# Substitutions in a nanobody against a BMC domain-containing protein

A tyrosine on an exposed β-strand marks the site examined here on the target, a BMC domain-containing protein from Actinomycetes. The binder was a 126-residue nanobody, and numbering runs sequentially along each chain, not by an antibody scheme. All structures and effects on binding were computed, and none was tested by experiment.

Target sequence: MDPMSDKARIIQEFVPGKQVTLAHIIANADQQLFAKIGLMDKTAGSVAVLTLTPGEAAIIGGDIATKSSAVQLAYVDRFSGSLLLVGQLSDIETAVRDVVDTLRDVLGFTPAPITRT

Starting nanobody: EVQLVESGGGLVQPGGSLRLSCAASGRTVDDLNMAWFRQAPGQEREFVAGIIAGGTSTLYADSVRGRFTNSRDNSKNTLYLQMNSLRAEDTAVYYCAATPSDEYVFLSGRESYDYWGQGTLVTVSS

The predicted pose of the binder on its target:
């Protein structure tokens, strides 16, 4: 039994620099937000903003989210690790929870609390 | 330098189907964030569908969601738009747009895209 390997597994299998730095839900986004991102025919809906480190994880987070529920990925920035999801509130809540939980449990990310407005 | 060439437009009856192609050169389509926009006469160019580089999920405008399917074929270096249940209001010139994977992208934002094709006309008419 390798003591250093066992301690890493027991304490937490975190890969250094892997974390969710923001997970936020805008429950009732208005038309002005959707118009600014080019979704001109969308008048209401929910939006999630996630920021992940390292920035390349934004693609992974987006993939988890869009496979989890009927949310759609509307923005990605691989340098900052930011992504934006659009959908109905229940779908957004499901997708954000699944992203945070999967990144924590499978990929060893440090999670963040899911916040709401 | 990325170049994009759209094809597959034409005349189709309401309720019909059409598949558009956007052949890319200069970069692999897997390294491009790509989108379809359309422009009807007298209207501004509007977002139809977009796909993130290296990914398979597509953002759709609400007006086409459920009827159009966006997909990438890396072996042919081509983006496709399968358009089903076509309506008269889908009549437009359809443009393919792209920006490299290392750029920011709002998929539905015209200003996110560096490269544009010349367009292919789709006419939905009885």
């Amino acid at each position: 039994m390798d003591p250093m390997s066992d301690k890493a597994r027991i304490i937490q299998e975190f890969v250094p620099g892997k974390q969710v730095t923001l997970a936020h839900i805008i429950a009732n986004a208005d038309q002005q937000l959707f118009a600014k991102i080019g979704l001109m025919d969308k008048t209401a809906g929910s939006v999630a903003v996630l920021t992940l480190t390292p920035g390349e994880a934004a693609i992974i987070g987006g993939d988890i989210a869009t496979k989890s529920s009927a949310v759609q990925l509307a923005y990605v920035d691989r340098f900052s690790g930011s992504l934006l999801l659009v959908g109905q509130l229940s779908d957004i809540e499901t997708a954000v929870r699944d992203v945070v939980d999967t990144l924590r449990d499978v990929l060893g990310f440090t999670p963040a609390p899911i916040t709401r407005t | 330098e990325v170049q994009l060439v759209e094809s597959g437009g034409g005349l189709v009856q309401p309720g019909g189907s059409l598949r558009l192609s956007c052949a890319a050169s200069g970069r692999t389509v897997d390294d491009l964030n790509m989108a379809w926009f359309r422009q009807a006469p007298g209207q501004e160019r509007e977002f139809v569908a977009g796909i993130i580089a290296g990914g398979t999920s597509t953002l759709y405008a609400d007006s086409v969601r459920g009827r159009f399917t966006n997909s990438r074929d890396n072996s042919k270096n081509t983006l496709y738009l399968q358009m089903n249940s076509l309506r008269a209001e889908d009549t437009a010139v359809y443009y393919c747009a792209a920006t490299p994977s290392d750029e920011y992208v709002f998929l539905s934002g015209r200003e996110s895209y560096d490269y544009w094709g010349q367009g292919t006309l789709v006419t939905v008419s009885s």

In the starting model, the nanobody's third complementarity-determining region (CDR3) lay along that strand, with V105 and L107 forming backbone hydrogen bonds to target V76 and A74. CDR2 and several framework residues completed the interface.

## 1. S108->A

S108 in CDR3 hydrogen-bonded to the backbone of target I37 and rested against G38 and L39. Were the binder to take on S108->A, the predicted result would be a large loss of binding. No reliable bound arrangement emerged, which suggested that the hydroxyl helped anchor the loop in this design. Serine was retained.

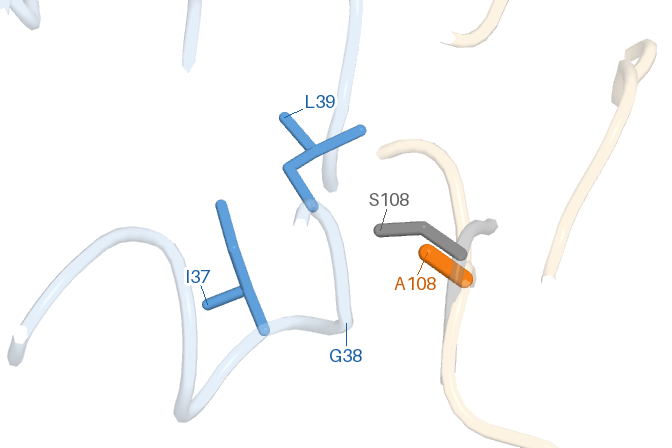
S108->A laid onto the earlier pose, with the old side chain gray, the new one orange and target I37, G38 and L39 blue. In every panel, a dashed line is a polar contact in that particular model; some don't hold up in repeat predictions, and the text doesn't count them.

## 2. I52->K

I52 in CDR2 lay against target L73 and V76. The binder with I52->K was predicted to fall far short of the starting design, and it could not be placed confidently on the target. Burying a charged amine against these hydrophobic residues was probably too costly.

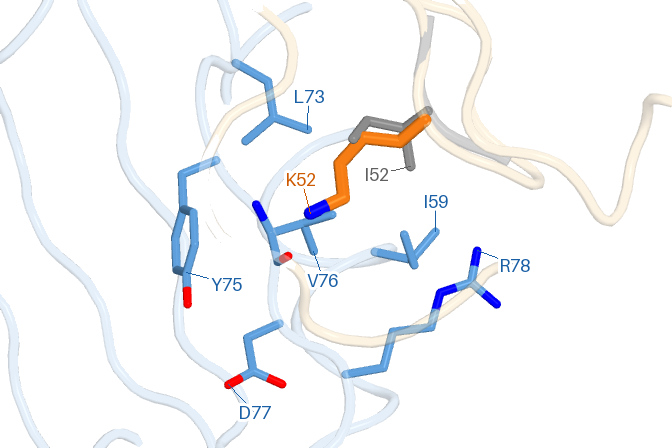
I52->K overlaid on the earlier pose, near target I59, L73, Y75 and V76.

## 3. Y104->I

Y104 in CDR3 touched target D77. Calculations indicated that Y104->I strongly disfavored complex formation relative to the starting design. Isoleucine contacted target Y75 and D77, but binder V105 lost its backbone hydrogen bond to target V76, and binder I52 lost contact with target L73. The β-branched side chain may have disturbed the loop's alignment with the strand.

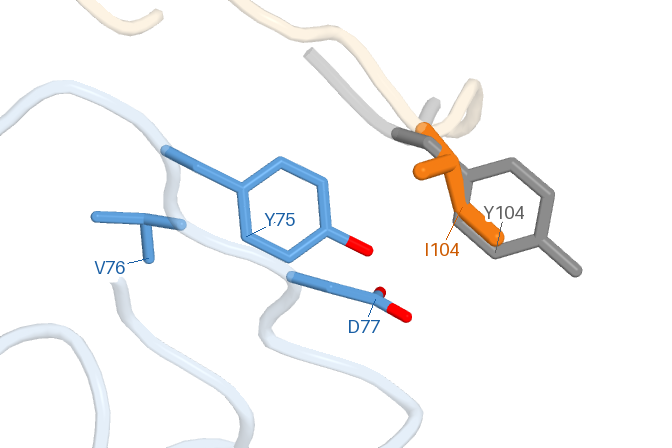
Y104->I beside target Y75, V76 and D77.

## 4. S101->T

S101 in CDR3 only grazed target R78. According to the structural model, S101->T decreased binding, so the starting design remained the best so far. Threonine made the same marginal contact, leaving the decline unexplained.

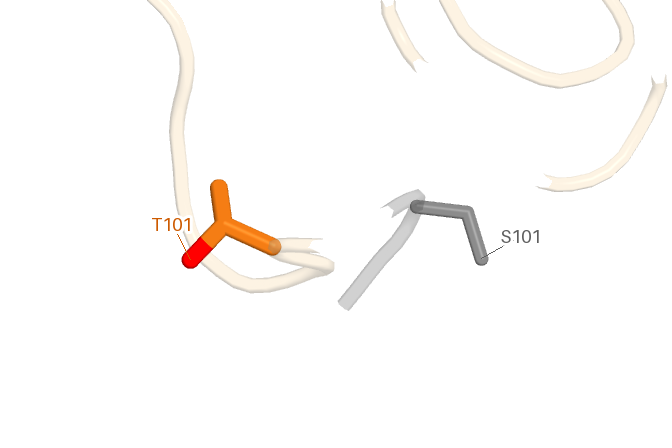
S101->T with the old binder laid onto the new pose and no target residue near enough to draw.

## 5. G109->L

G109 in CDR3 made only glancing contact with target I37. The effect of G109->L on this binder was to raise its predicted affinity. Leucine settled against target I37 and G38, where a helix gives way to a loop, and probably covered nonpolar surface that glycine had left exposed. The substitution was carried forward.

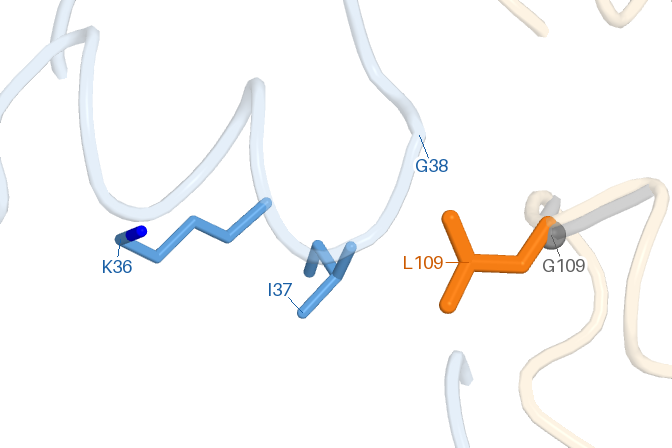
G109->L beside target K36, I37 and G38.

## 6. L59->Y

Framework residue L59 sat among target L39, Q72 and A74. With L59->Y, the binder was expected to rank below the best design so far, which now carried L109. The nanobody docked differently, with the tyrosine against target A27 and R116. The aromatic ring may have been too bulky for the space that leucine had filled.

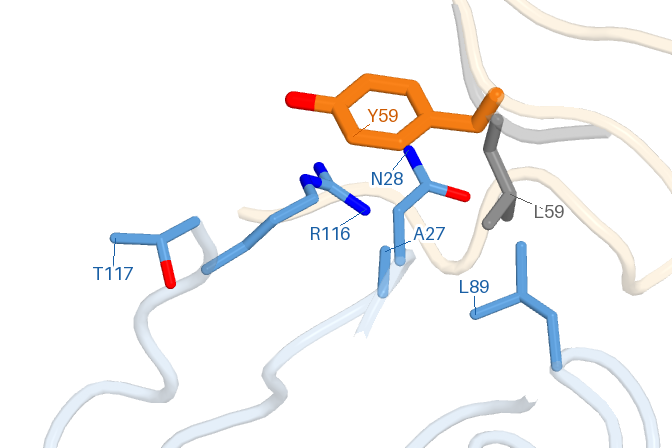
L59->Y near target A27, N28 and R116, with the old binder laid onto the new pose.

## 7. N33->S

N33 in CDR1 had no persistent contact with the target. Were N33->S introduced, the modelled result would be much weaker binding than in the best design so far. Serine made no lasting contact either, but the nanobody shifted: its A53 lost a backbone hydrogen bond to target R78, and its L109 moved off target G38. Asparagine may have supported the binding loops from within the nanobody, and it was kept.

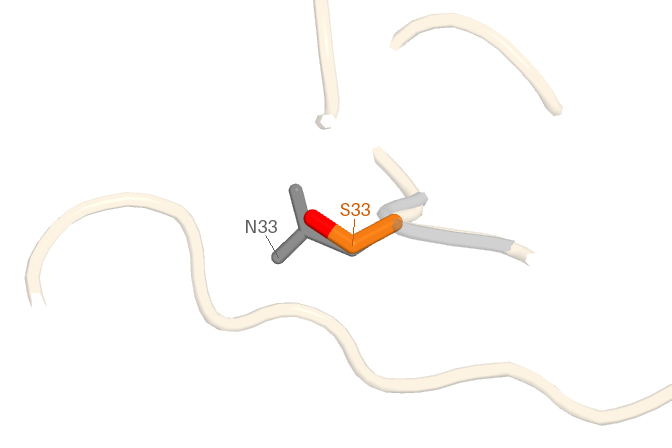
N33->S with the old binder superimposed on the new pose and no target residue close enough to show.

## 8. L59->F

Binder L59, still nestled against target L39, Q72 and A74, was next replaced by phenylalanine. The binder with L59->F underperformed the best design so far by a wide computed margin. As with tyrosine, the docking changed and the ring met target A27 and R116. Since phenylalanine lacks a hydroxyl, the likely difficulty in both variants was the size and shape of the ring.

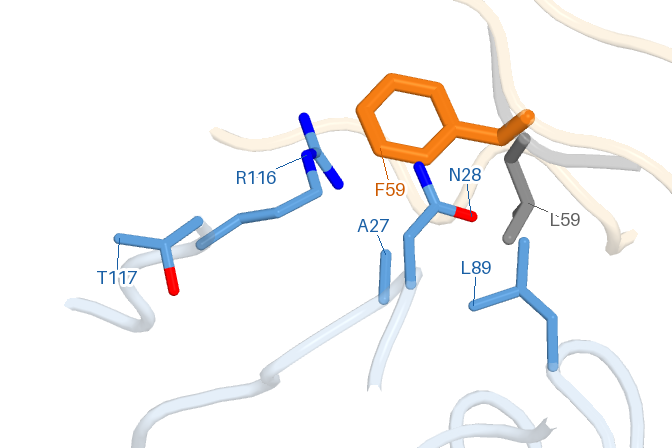
L59->F near target A27, L89 and R116, with the old binder laid onto the new pose.

## 9. S108->A

S108->A was tried again, now beside L109. The serine still hydrogen-bonded to the backbone of target I37 and touched G38 and L39. Calculations indicated that the substitution favored complex formation, and it was carried forward with L109.

Alanine gave up the hydrogen bond but stayed against target G38 and L39. Only L109 distinguished this variant from variant 1, so the neighboring residue had reversed the substitution's predicted effect. Plausibly, leucine now held the loop in place, and the hydroxyl no longer repaid the cost of removing it from water.

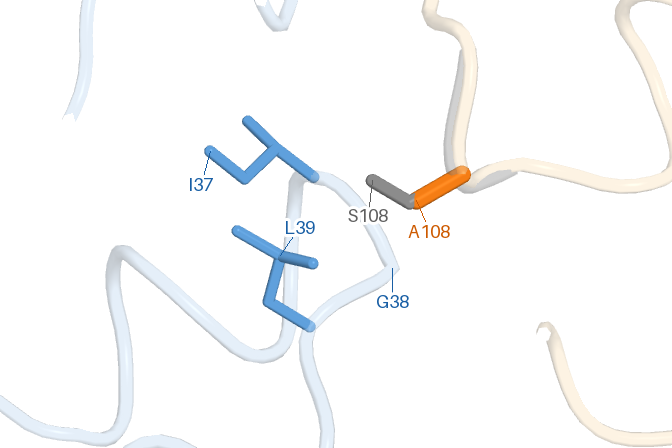
S108->A beside target I37, G38 and L39.

## 10. Y104->P

In the best design so far, binder Y104 contacted target Y75 as well as D77. According to the structural model, Y104->P increased binding, and it joined A108 and L109. Proline touched the same target residues, so the contacts alone did not explain the gain. Its ring restricts the backbone and may have held CDR3 in a shape suited to the strand, which the isoleucine of variant 3 apparently did not.

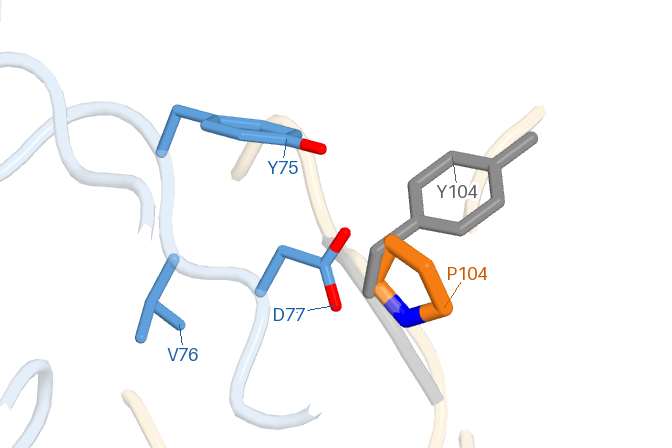
Y104->P beside target Y75, V76 and D77.

## 11. V105->L

V105 in CDR3 paired with target V76 through a backbone hydrogen bond. What V105->L did to this binder was lower its predicted affinity, and valine stayed. The hydrogen bond survived, so the cause was not evident from the contacts. Valine's greater preference for an extended backbone was one possible explanation.

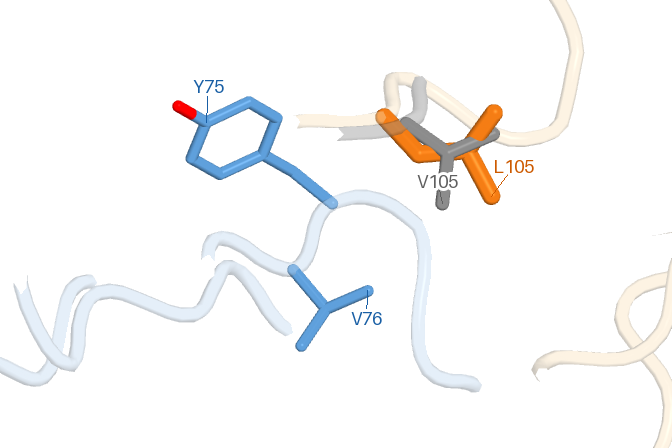
V105->L beside target Y75 and V76.

## 12. F106->M

F106 in CDR3 lay against target I37 and Y75. With F106->M, the binder was predicted to rank about level with the best design so far. Methionine reached the same residues, suggesting that hydrophobic bulk mattered more here than aromaticity. With no clear gain, phenylalanine was retained.

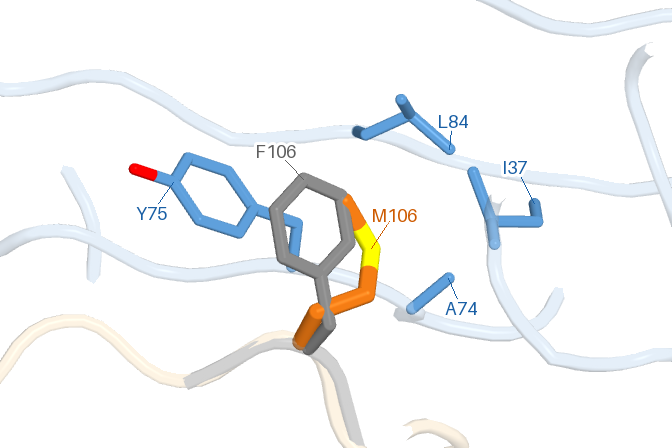
F106->M among target I37, A74, Y75 and L84.

## 13. L109->V

Binder L109 covered target I37 and G38. Were the binder to take on L109->V, the expected result would be little change in binding. Valine kept the contact with I37 but not G38, which implied that reaching G38 added little. Leucine remained in place.

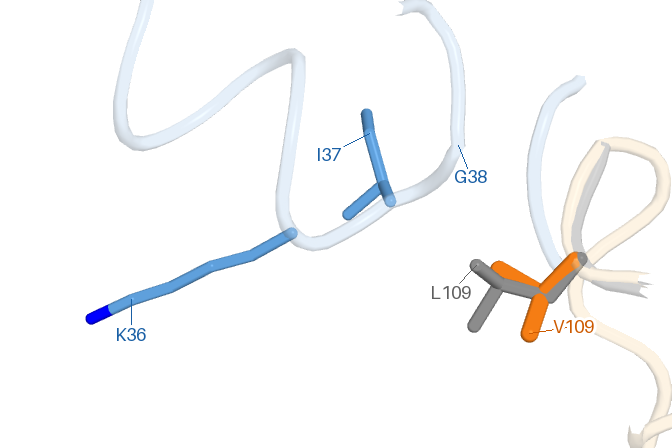
L109->V beside target K36, I37 and G38.

## 14. L109->M

The same leucine, against target I37 and G38, was then exchanged for methionine. The binder with L109->M roughly matched the best design so far in predicted binding and was not adopted. Methionine also contacted I37 without G38. Differently shaped nonpolar side chains thus served about equally, probably because each covered target I37.

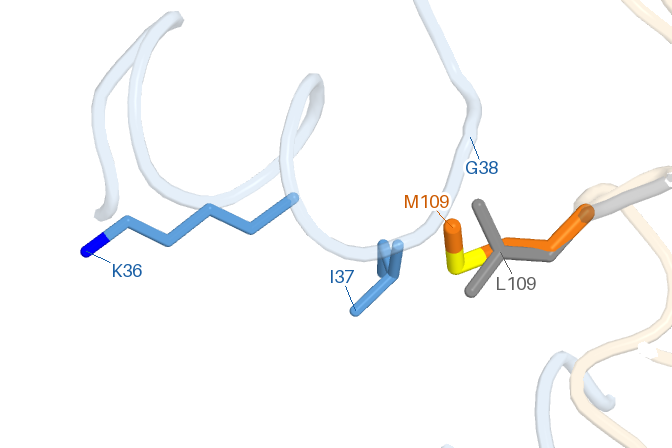
L109->M beside target K36, I37 and G38.

## 15. A108->T

A108 in CDR3 sat against target G38 and L39. Calculations indicated that A108->T strongly disfavored complex formation, so alanine stayed.

Threonine kept those contacts and restored the hydrogen bond to the backbone of target I37, but the framework contacts rearranged. Binder T58 replaced Y60 as the backbone hydrogen-bond partner of target Q72. Binder R65 left target A70 and Q72 and approached the like-charged target K42. The branched side chain probably needed more room than this position offered, displacing the nanobody enough to outweigh the recovered bond.

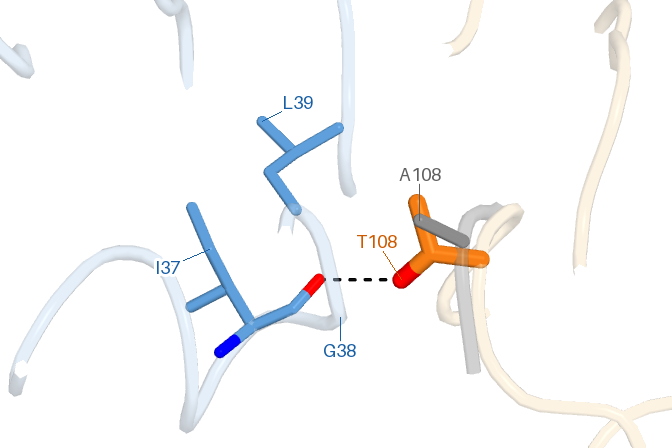
A108->T beside target I37, G38 and L39.

## The resulting design and the target's preferences

The best design overall was variant 10, which combined Y104->P, S108->A and G109->L. It was predicted to bind far better than the starting nanobody, and its interface was modelled with confidence.

Final nanobody: EVQLVESGGGLVQPGGSLRLSCAASGRTVDDLNMAWFRQAPGQEREFVAGIIAGGTSTLYADSVRGRFTNSRDNSKNTLYLQMNSLRAEDTAVYYCAATPSDEPVFLALRESYDYWGQGTLVTVSS

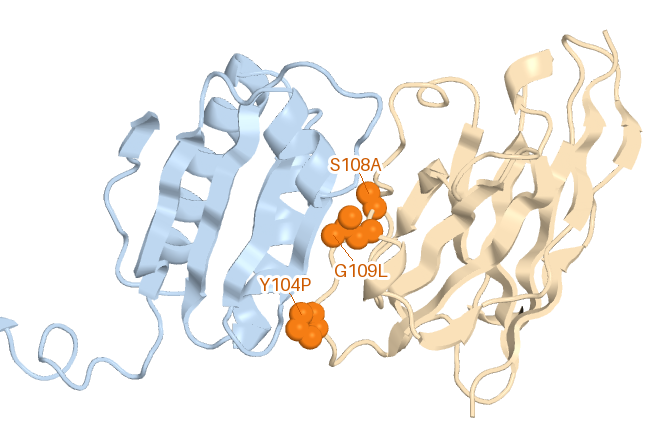
The final complex, with the target pale blue, the binder pale orange and the side chains from Y104->P, S108->A and G109->L as orange spheres.

The predictions favored a binder whose CDR3 paired with the target strand, through backbone hydrogen bonds from V105 and L107 to target V76 and A74. Proline was preferred at binder position 104 and valine at 105. Around target I37 they favored nonpolar side chains: phenylalanine or methionine at binder position 106, which also met target Y75, and leucine, valine or methionine at 109. Binder position 108 needed to stay small, with serine preferred beside G109 and alanine beside L109.

Outside CDR3, the models favored keeping the binder's aliphatic I52 against target L73 and V76, and its L59 among target L39, Q72 and A74. Framework residues Y60, D62, S63 and R65 supplied polar contacts, including a salt bridge from D62 to target K42, although none was varied.

The predictions argued against lysine at binder position 52, aromatic rings at 59, isoleucine at 104, leucine at 105 and threonine at 108. They also favored retaining binder N33 and S101, where even conservative substitutions were costly despite little or no direct contact at the time. In the final model, S101 hydrogen-bonded to target R78.